The target is a Roadblock/LAMTOR2 domain-containing protein from Methanobacteriaceae: MDKKEINIYLKQLVEGTQSNINGILIIQKNGQIINSVLPDQIDAQKISLFGTILVGSGERACDELNKGKLKQVMVGGDFGKIIFISNGDDEFLGALVPFETNYDDVLIELEIIAALINTLN

The starting binder is a nanobody, numbered sequentially along its chain: QVQLVESGGALVQPGGSLRLSCAASGFTGDIFVGRWYRQAPGKEREWVAGMSRQFDVTSYEDSVKGRFTISRDDARNTVYLQMNSLKPEDTAVYYCNVVNEGEYWGQGTQVTVSS

A model of the two together, with the target as the first chain:
Amino acid sequence: MDKKEINIYLKQLVEGTQSNINGILIIQKNGQIINSVLPDQIDAQKISLFGTILVGSGERACDELNKGKLKQVMVGGDFGKIIFISNGDDEFLGALVPFETNYDDVLIELEIIAALINTLN
Amino acid sequence: QVQLVESGGALVQPGGSLRLSCAASGFTGDIFVGRWYRQAPGKEREWVAGMSRQFDVTSYEDSVKGRFTISRDDARNTVYLQMNSLKPEDTAVYYCNVVNEGEYWGQGTQVTVSS
Repeated sequence: MDKKEINIYLKQLVEGTQSNINGILIIQKNGQIINSVLPDQIDAQKISLFGTILVGSGERACDELNKGKLKQVMVGGDFGKIIFISNGDDEFLGALVPFETNYDDVLIELEIIAALINTLN
Repeated sequence: QVQLVESGGALVQPGGSLRLSCAASGFTGDIFVGRWYRQAPGKEREWVAGMSRQFDVTSYEDSVKGRFTISRDDARNTVYLQMNSLKPEDTAVYYCNVVNEGEYWGQGTQVTVSS
């Protein structure tokens, strides 16, 4: 799957009627945004900054508390959730979802996206 | 070349049980996500169940919750669907879908629930 096909997949996922995912990002740990599909009012650079801080802090916590490599971080607010997953050593994926969204469904979808990205090798 | 082979489809009476298997061959890596879809005659293919190895989670379409269970056997590279309390509306061709280094589909196995 090439980069154009991944972009189409992400747009279909966010804009489709079957998904409860409002936004998706693919971010390098240096903060570079590789890909994003977000609502117009959401600043991708702010999400990248917050994601880098949260993922980095999660990695340190897991290492210092002997929990292994970070798998995921979830931040929940009154009106929604932000979920990040690690993708190897250099990348993470983020999803913005409504409060009522099933967490397990989002994790499965993010893992699919990560696997598809990794086939570019 | 990766190939998926579904098996276990049969004719069964309402209330019965079946276990579907999806054996993967030609894989160079682990199964990351396993899913089952079904297509009844004259209908669109619909998602039934999914699972993630990395996060150890499962998810189900509402009409099968409590009756169907998705699972995997990593040693055999096989995904399963245990179907209990089968109903006539479960009649369909069931397709396995696997994601690892790409997305792959099986050819399907027929399940018929009829008295």

All structures and binding outcomes here come from computational prediction, not measurement.

What happens when the binder gets asparagine in place of Asp30, tryptophan in place of Gln54 and histidine in place of Asn100?

Result: This is a poorer predicted binder, so the starting design remains the parent, the best so far. Of the three original residues, only Gln54 makes a clear contact, a backbone hydrogen bond to target Lys71. The variant cannot be placed reliably, leaving the cause unclear.

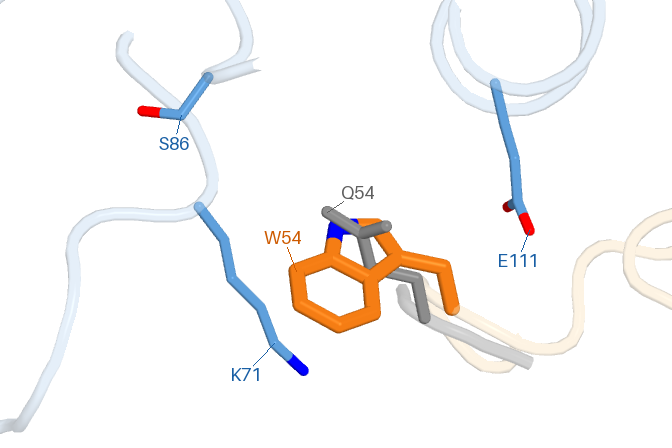
Tryptophan (orange) in place of Gln54 (gray), with target Lys71, Ser86 and Glu111 (blue). Only one of the repeated predictions is pictured each time, with dashes for its possible hydrogen bonds; the description keeps to bonds found in a majority of the models.

How about valine in place of Arg35 and threonine in place of Ser52?

Result: The pair makes a far poorer predicted binder. In the parent, Ser52 hydrogen-bonds to target Glu111 and Arg35 grazes target Ile112. The variant finds no convincing position, perhaps because threonine's extra methyl crowds the site or valine lacks arginine's reach.

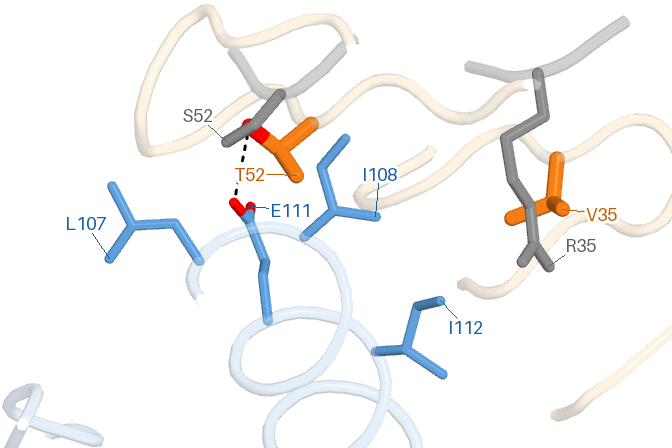
Threonine in place of Ser52 and valine in place of Arg35, with target Glu111 and Ile112.

What do lysine in place of Phe32 and isoleucine in place of Glu103 do?

Result: A far better predicted binder emerges and becomes the parent. Glu103 has no lasting contact, whereas Ile103 rests against target Leu116, plausibly extending the hydrophobic interface. Lys32 only brushes target Glu111 and Ala115, where Phe32 packs, and binder Ser52 gains contact with target Ile108. Neither swap can be credited alone.

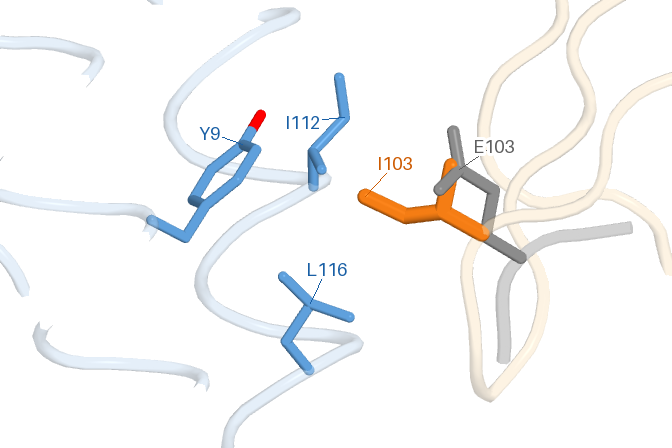
Isoleucine in place of Glu103, with target Tyr9, Ile112 and Leu116.

What about glycine in place of Arg35 and asparagine in place of Ser52?

Result: This is a far poorer predicted binder, with no dependable placement. Glycine removes the side chain that now leans on target Ile112, and asparagine may be too large for serine's spot beside target Ile108 and Glu111.

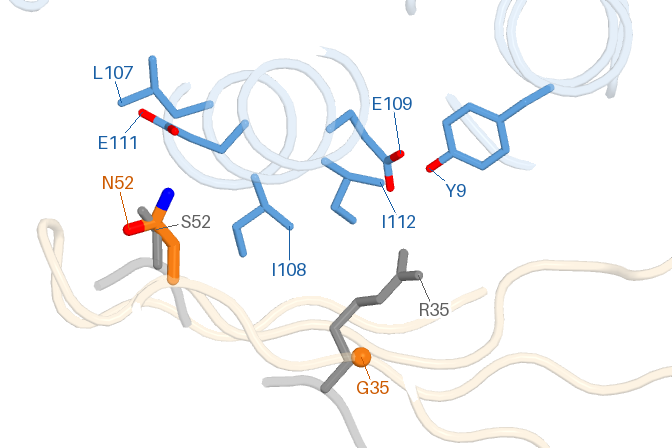
Asparagine in place of Ser52 and glycine in place of Arg35, with target Ile108, Glu111 and Ile112.

How does the binder take leucine in place of Val57 and isoleucine in place of Val99?

Result: It becomes a far poorer predicted binder, and its position is uncertain. The parent's Val57 sits against target Asp104 and Ile108, and its Val99 against target Ile112. Each swap adds just one carbon, suggesting that at least one site has little spare room.

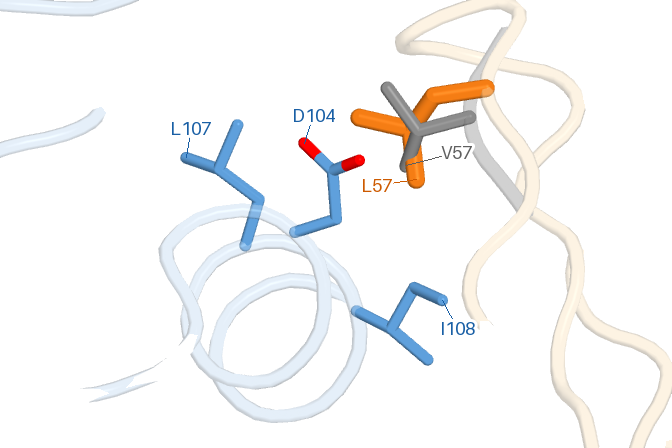
Leucine in place of Val57, with target Asp104, Leu107 and Ile108.

What comes of asparagine in place of Asp30, lysine in place of Gln54 and histidine in place of Asn100?

Result: The variant is a better predicted binder, and all three swaps carry forward. Lys54 keeps the backbone hydrogen bond to target Lys71, adds a hydrogen bond to the backbone of target Ser86 and lies against target Glu111, whose negative charge should suit it. Asn30 stays off the interface and His100 only skims target Ala115. Lysine is the likeliest contributor, but the first round has a different parent and cannot isolate it.

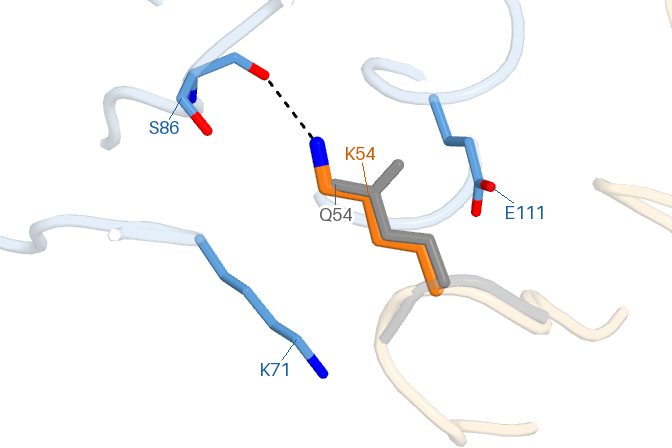
Lysine in place of Gln54, with target Lys71, Ser86 and Glu111.

And serine in place of Val33, with valine in place of Ile103?

Result: Together they give a far poorer predicted binder. Val33 covers target Glu111 and Ile112, while the small, polar serine hardly reaches the glutamate, probably leaving hydrophobic surface uncovered. Val103 still meets target Leu116 and adds Ala115. Other contacts shift, and even a new salt bridge from binder Arg35 to target Glu109 does not compensate.

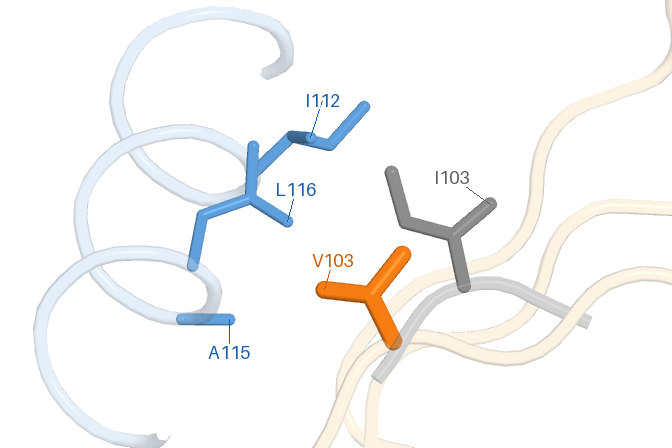
Valine in place of Ile103, with target Ile112, Ala115 and Leu116.

What follows from methionine in place of Val57 and proline in place of Ser59?

Result: This round yields a far poorer predicted binder with no trustworthy fit. Proline lacks the hydroxyl that suits Ser59 to hydrogen bonding with target Asp105, and methionine may be too long beside target Asp104 and Ile108.

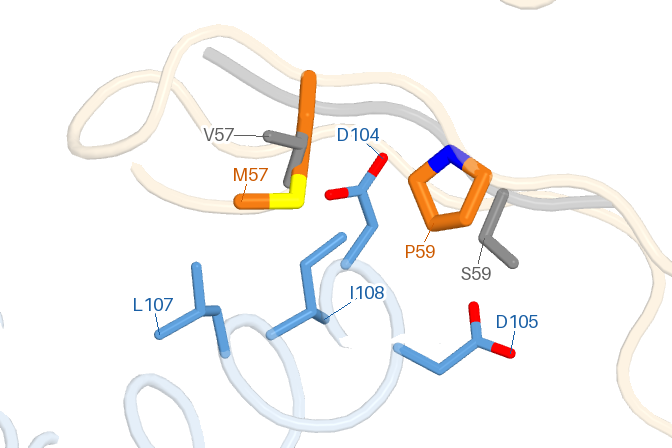
Methionine in place of Val57 and proline in place of Ser59, with target Asp104, Asp105 and Ile108.

How do valine in place of Phe55 and lysine in place of Ser59 fare?

Result: They make a far poorer predicted binder that cannot be positioned with confidence. Phe55 spans target Lys71, Gln72, Ile85, Leu107 and Glu111, a pocket valine is probably too short to fill. Lysine complements the charge of target Asp105 but may overshoot serine's short hydrogen bond.

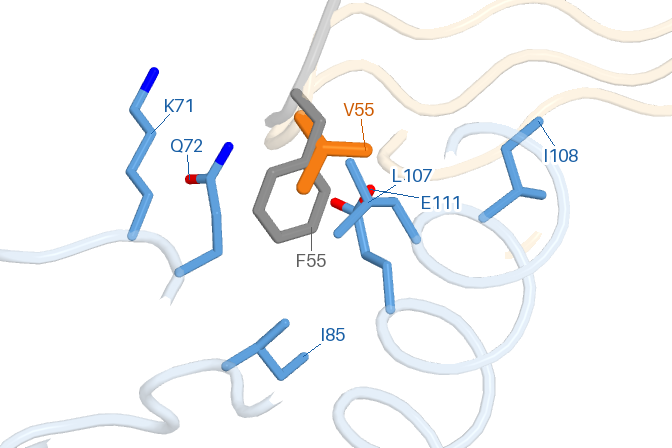
Valine in place of Phe55, overlaid on the parent's pose, with target Lys71, Ile85, Leu107 and Glu111.

What if the binder has alanine in place of Ser52 and leucine in place of Phe55?

Result: It is a better predicted binder and the new parent. Ala52 trades serine's hydrogen bond to target Glu111 for packing, while Leu55 keeps the pocket contacts except target Gln72. The backbones of binder Arg53 and Leu55 now hydrogen-bond to that glutamate, suggesting that smaller side chains let the loop settle around it. Binder Ile103 also reaches target Tyr9, though Lys54 gives up its bond to target Ser86 and its packing against the glutamate.

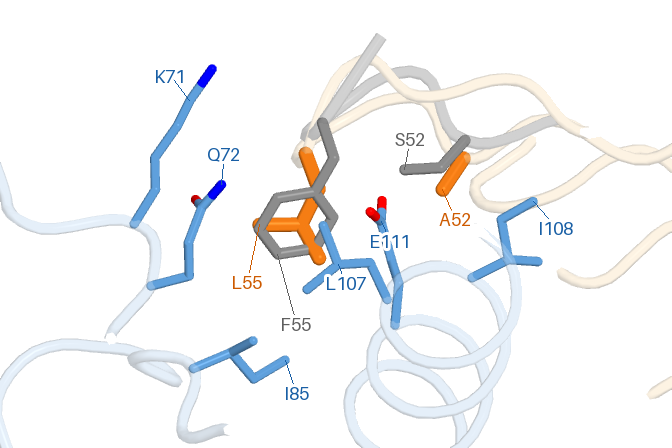
Leucine in place of Phe55 and alanine in place of Ser52, with target Ile85, Leu107, Ile108 and Glu111.

Where do tyrosine in place of Leu55 and isoleucine in place of Val99 lead?

Result: They lead to a far poorer predicted binder. Both keep their packing partners, but binder positions 53 and 55 lose their backbone hydrogen bonds to target Glu111, even as Lys54 regains target Ser86. The added bulk may displace the loop.

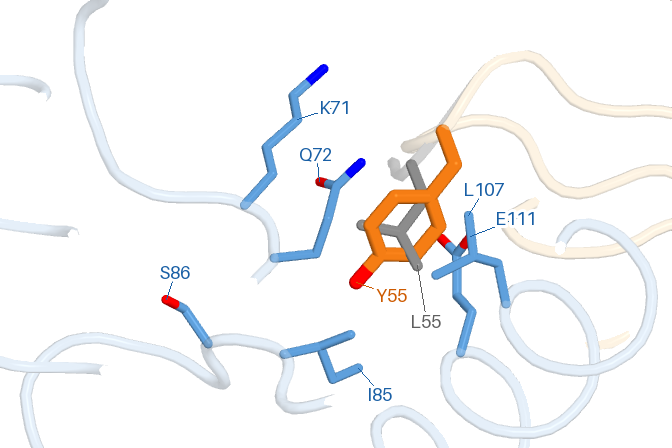
Tyrosine in place of Leu55, with target Lys71, Ile85, Leu107 and Glu111.

What about serine in place of Asn30, serine in place of Ala52 and leucine in place of Lys54?

Result: The trio is a far poorer predicted binder. Ser52 recovers its hydrogen bond to target Glu111, the Leu54 backbone bonds to target Lys71 and Glu111, and Ser30 stays clear. Yet binder Arg53 and Leu55 again lose their backbone bonds to the glutamate, which seem to matter more than the bonds gained.

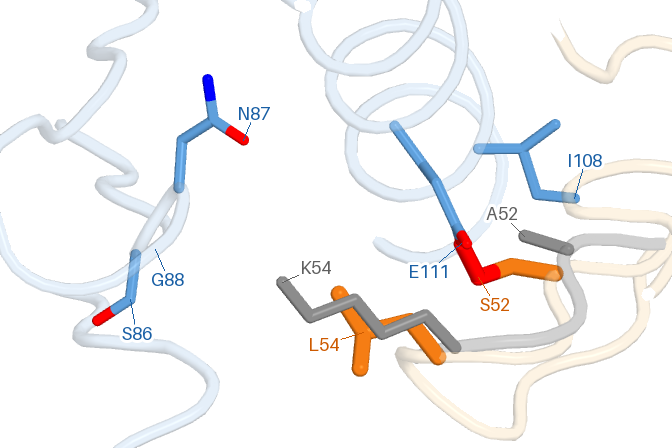
Leucine in place of Lys54 and serine in place of Ala52, with target Ser86, Ile108 and Glu111.

What changes with asparagine in place of Ser59 and proline in place of Gly102?

Result: This is a far poorer predicted binder. Asn59 keeps the hydrogen bond to target Asp105 and adds one to target Asn102, so its contacts do not explain the drop. Proline may distort the binder's CDR3 loop, where position 102 loses its faint contact with target Leu116 and Ile103 leaves target Tyr9.

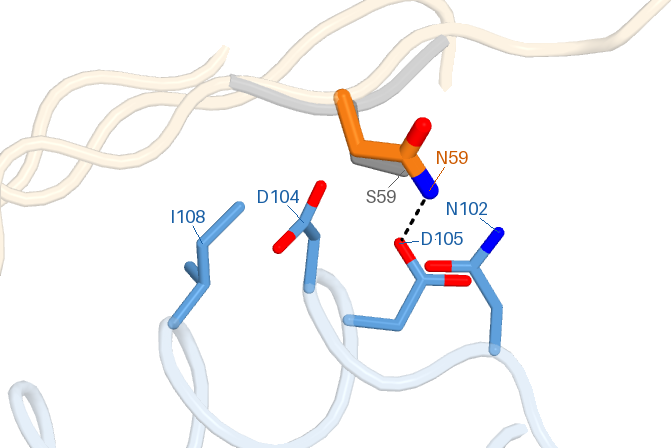
Asparagine in place of Ser59, with target Asn102, Asp104 and Asp105.

How does leucine in place of Met51 combine with tyrosine in place of Leu55?

Result: The combination is a poorer predicted binder. Position 51 just grazes target Ile108 either way. Tyr55 retains only target Lys71, losing Ile85, Leu107 and Glu111, a further hint that its large, polar-tipped ring fits this pocket less well than leucine.

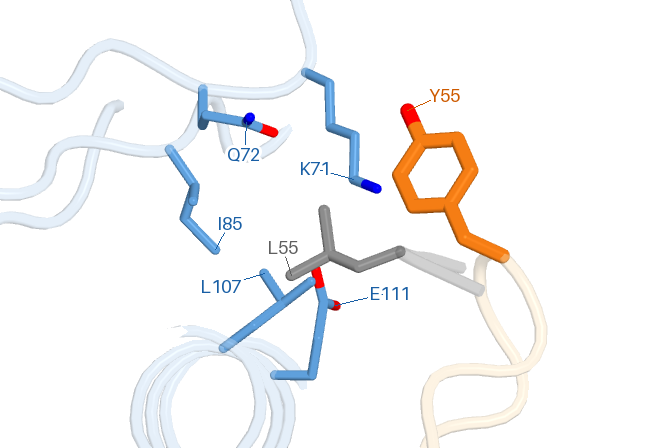
Tyrosine in place of Leu55, with target Lys71, Gln72, Ile85 and Leu107.

What is the effect of glutamate in place of Arg53 and phenylalanine in place of His100?

Result: The variant is a comparable predicted binder, and the parent stays. Position 53 bonds to target Glu111 through its backbone, which may explain why it tolerates bringing two negative charges close. Phe100 only skims target Ala115 and Thr119.

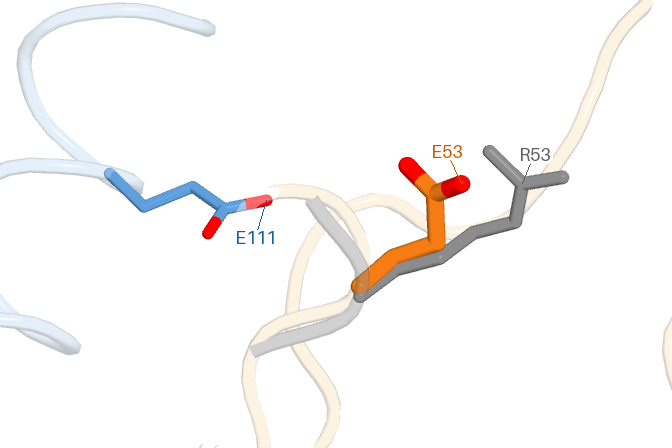
Glutamate in place of Arg53, with target Glu111.

What happens with phenylalanine in place of Gly50, proline in place of Leu55 and glycine in place of His100?

Result: A far poorer predicted binder comes out, sitting differently on the target. Phe50 presses on target Glu111, Ile112 and Ala115, Pro55 moves to target Tyr9, Ile112 and Leu116, and Gly100 has no stable contact. The new ring or proline's constrained backbone may prevent the parent's arrangement.

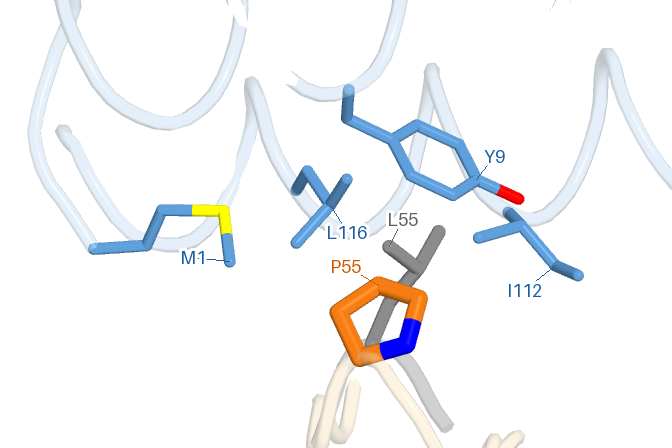
Proline in place of Leu55, with the parent overlaid on the variant's pose beside target Tyr9, Ile112 and Leu116.

The best design, from the tenth round, is a far better predicted binder than the start: QVQLVESGGALVQPGGSLRLSCAASGFTGNIKVGRWYRQAPGKEREWVAGMARKLDVTSYEDSVKGRFTISRDDARNTVYLQMNSLKPEDTAVYYCNVVHEGIYWGQGTQVTVSS

It carries Asn30, Lys32, Ala52, Lys54, Leu55, His100 and Ile103.

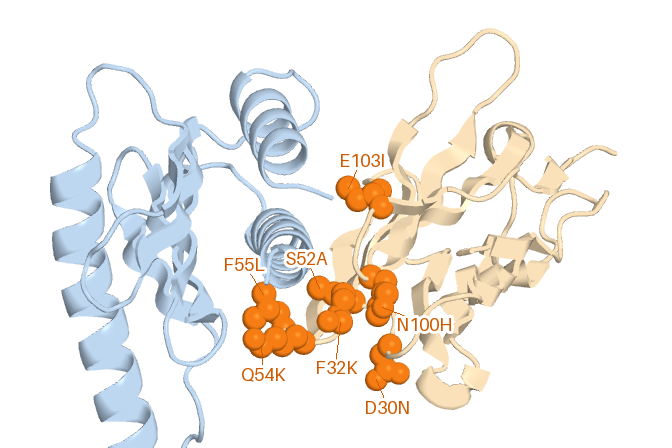
The final complex, with the target pale blue, the binder pale orange and changed side chains as orange spheres.

The predictions favor a binder whose CDR2 backbone, at positions 53 to 55, hydrogen-bonds to target Glu111. That arrangement goes with a small alanine at 52 and a leucine at 55 against target Ile85 and Leu107. They also favor compact hydrophobic side chains along the target's helix: Val57 on target Ile108, Val33 and Val99 on target Ile112, and Ile103 on target Leu116 and nearby Tyr9. The binder's long Arg35 helps cover target Ile112, and Ser59 supplies a hydrogen bond to target Asp105.

Because the swaps come in groups, the cautions are inferences: avoid extra bulk at binder positions 50, 52, 57 and 99, tyrosine or valine at 55, shorter side chains at 33 and 35, and prolines in the contacting loops.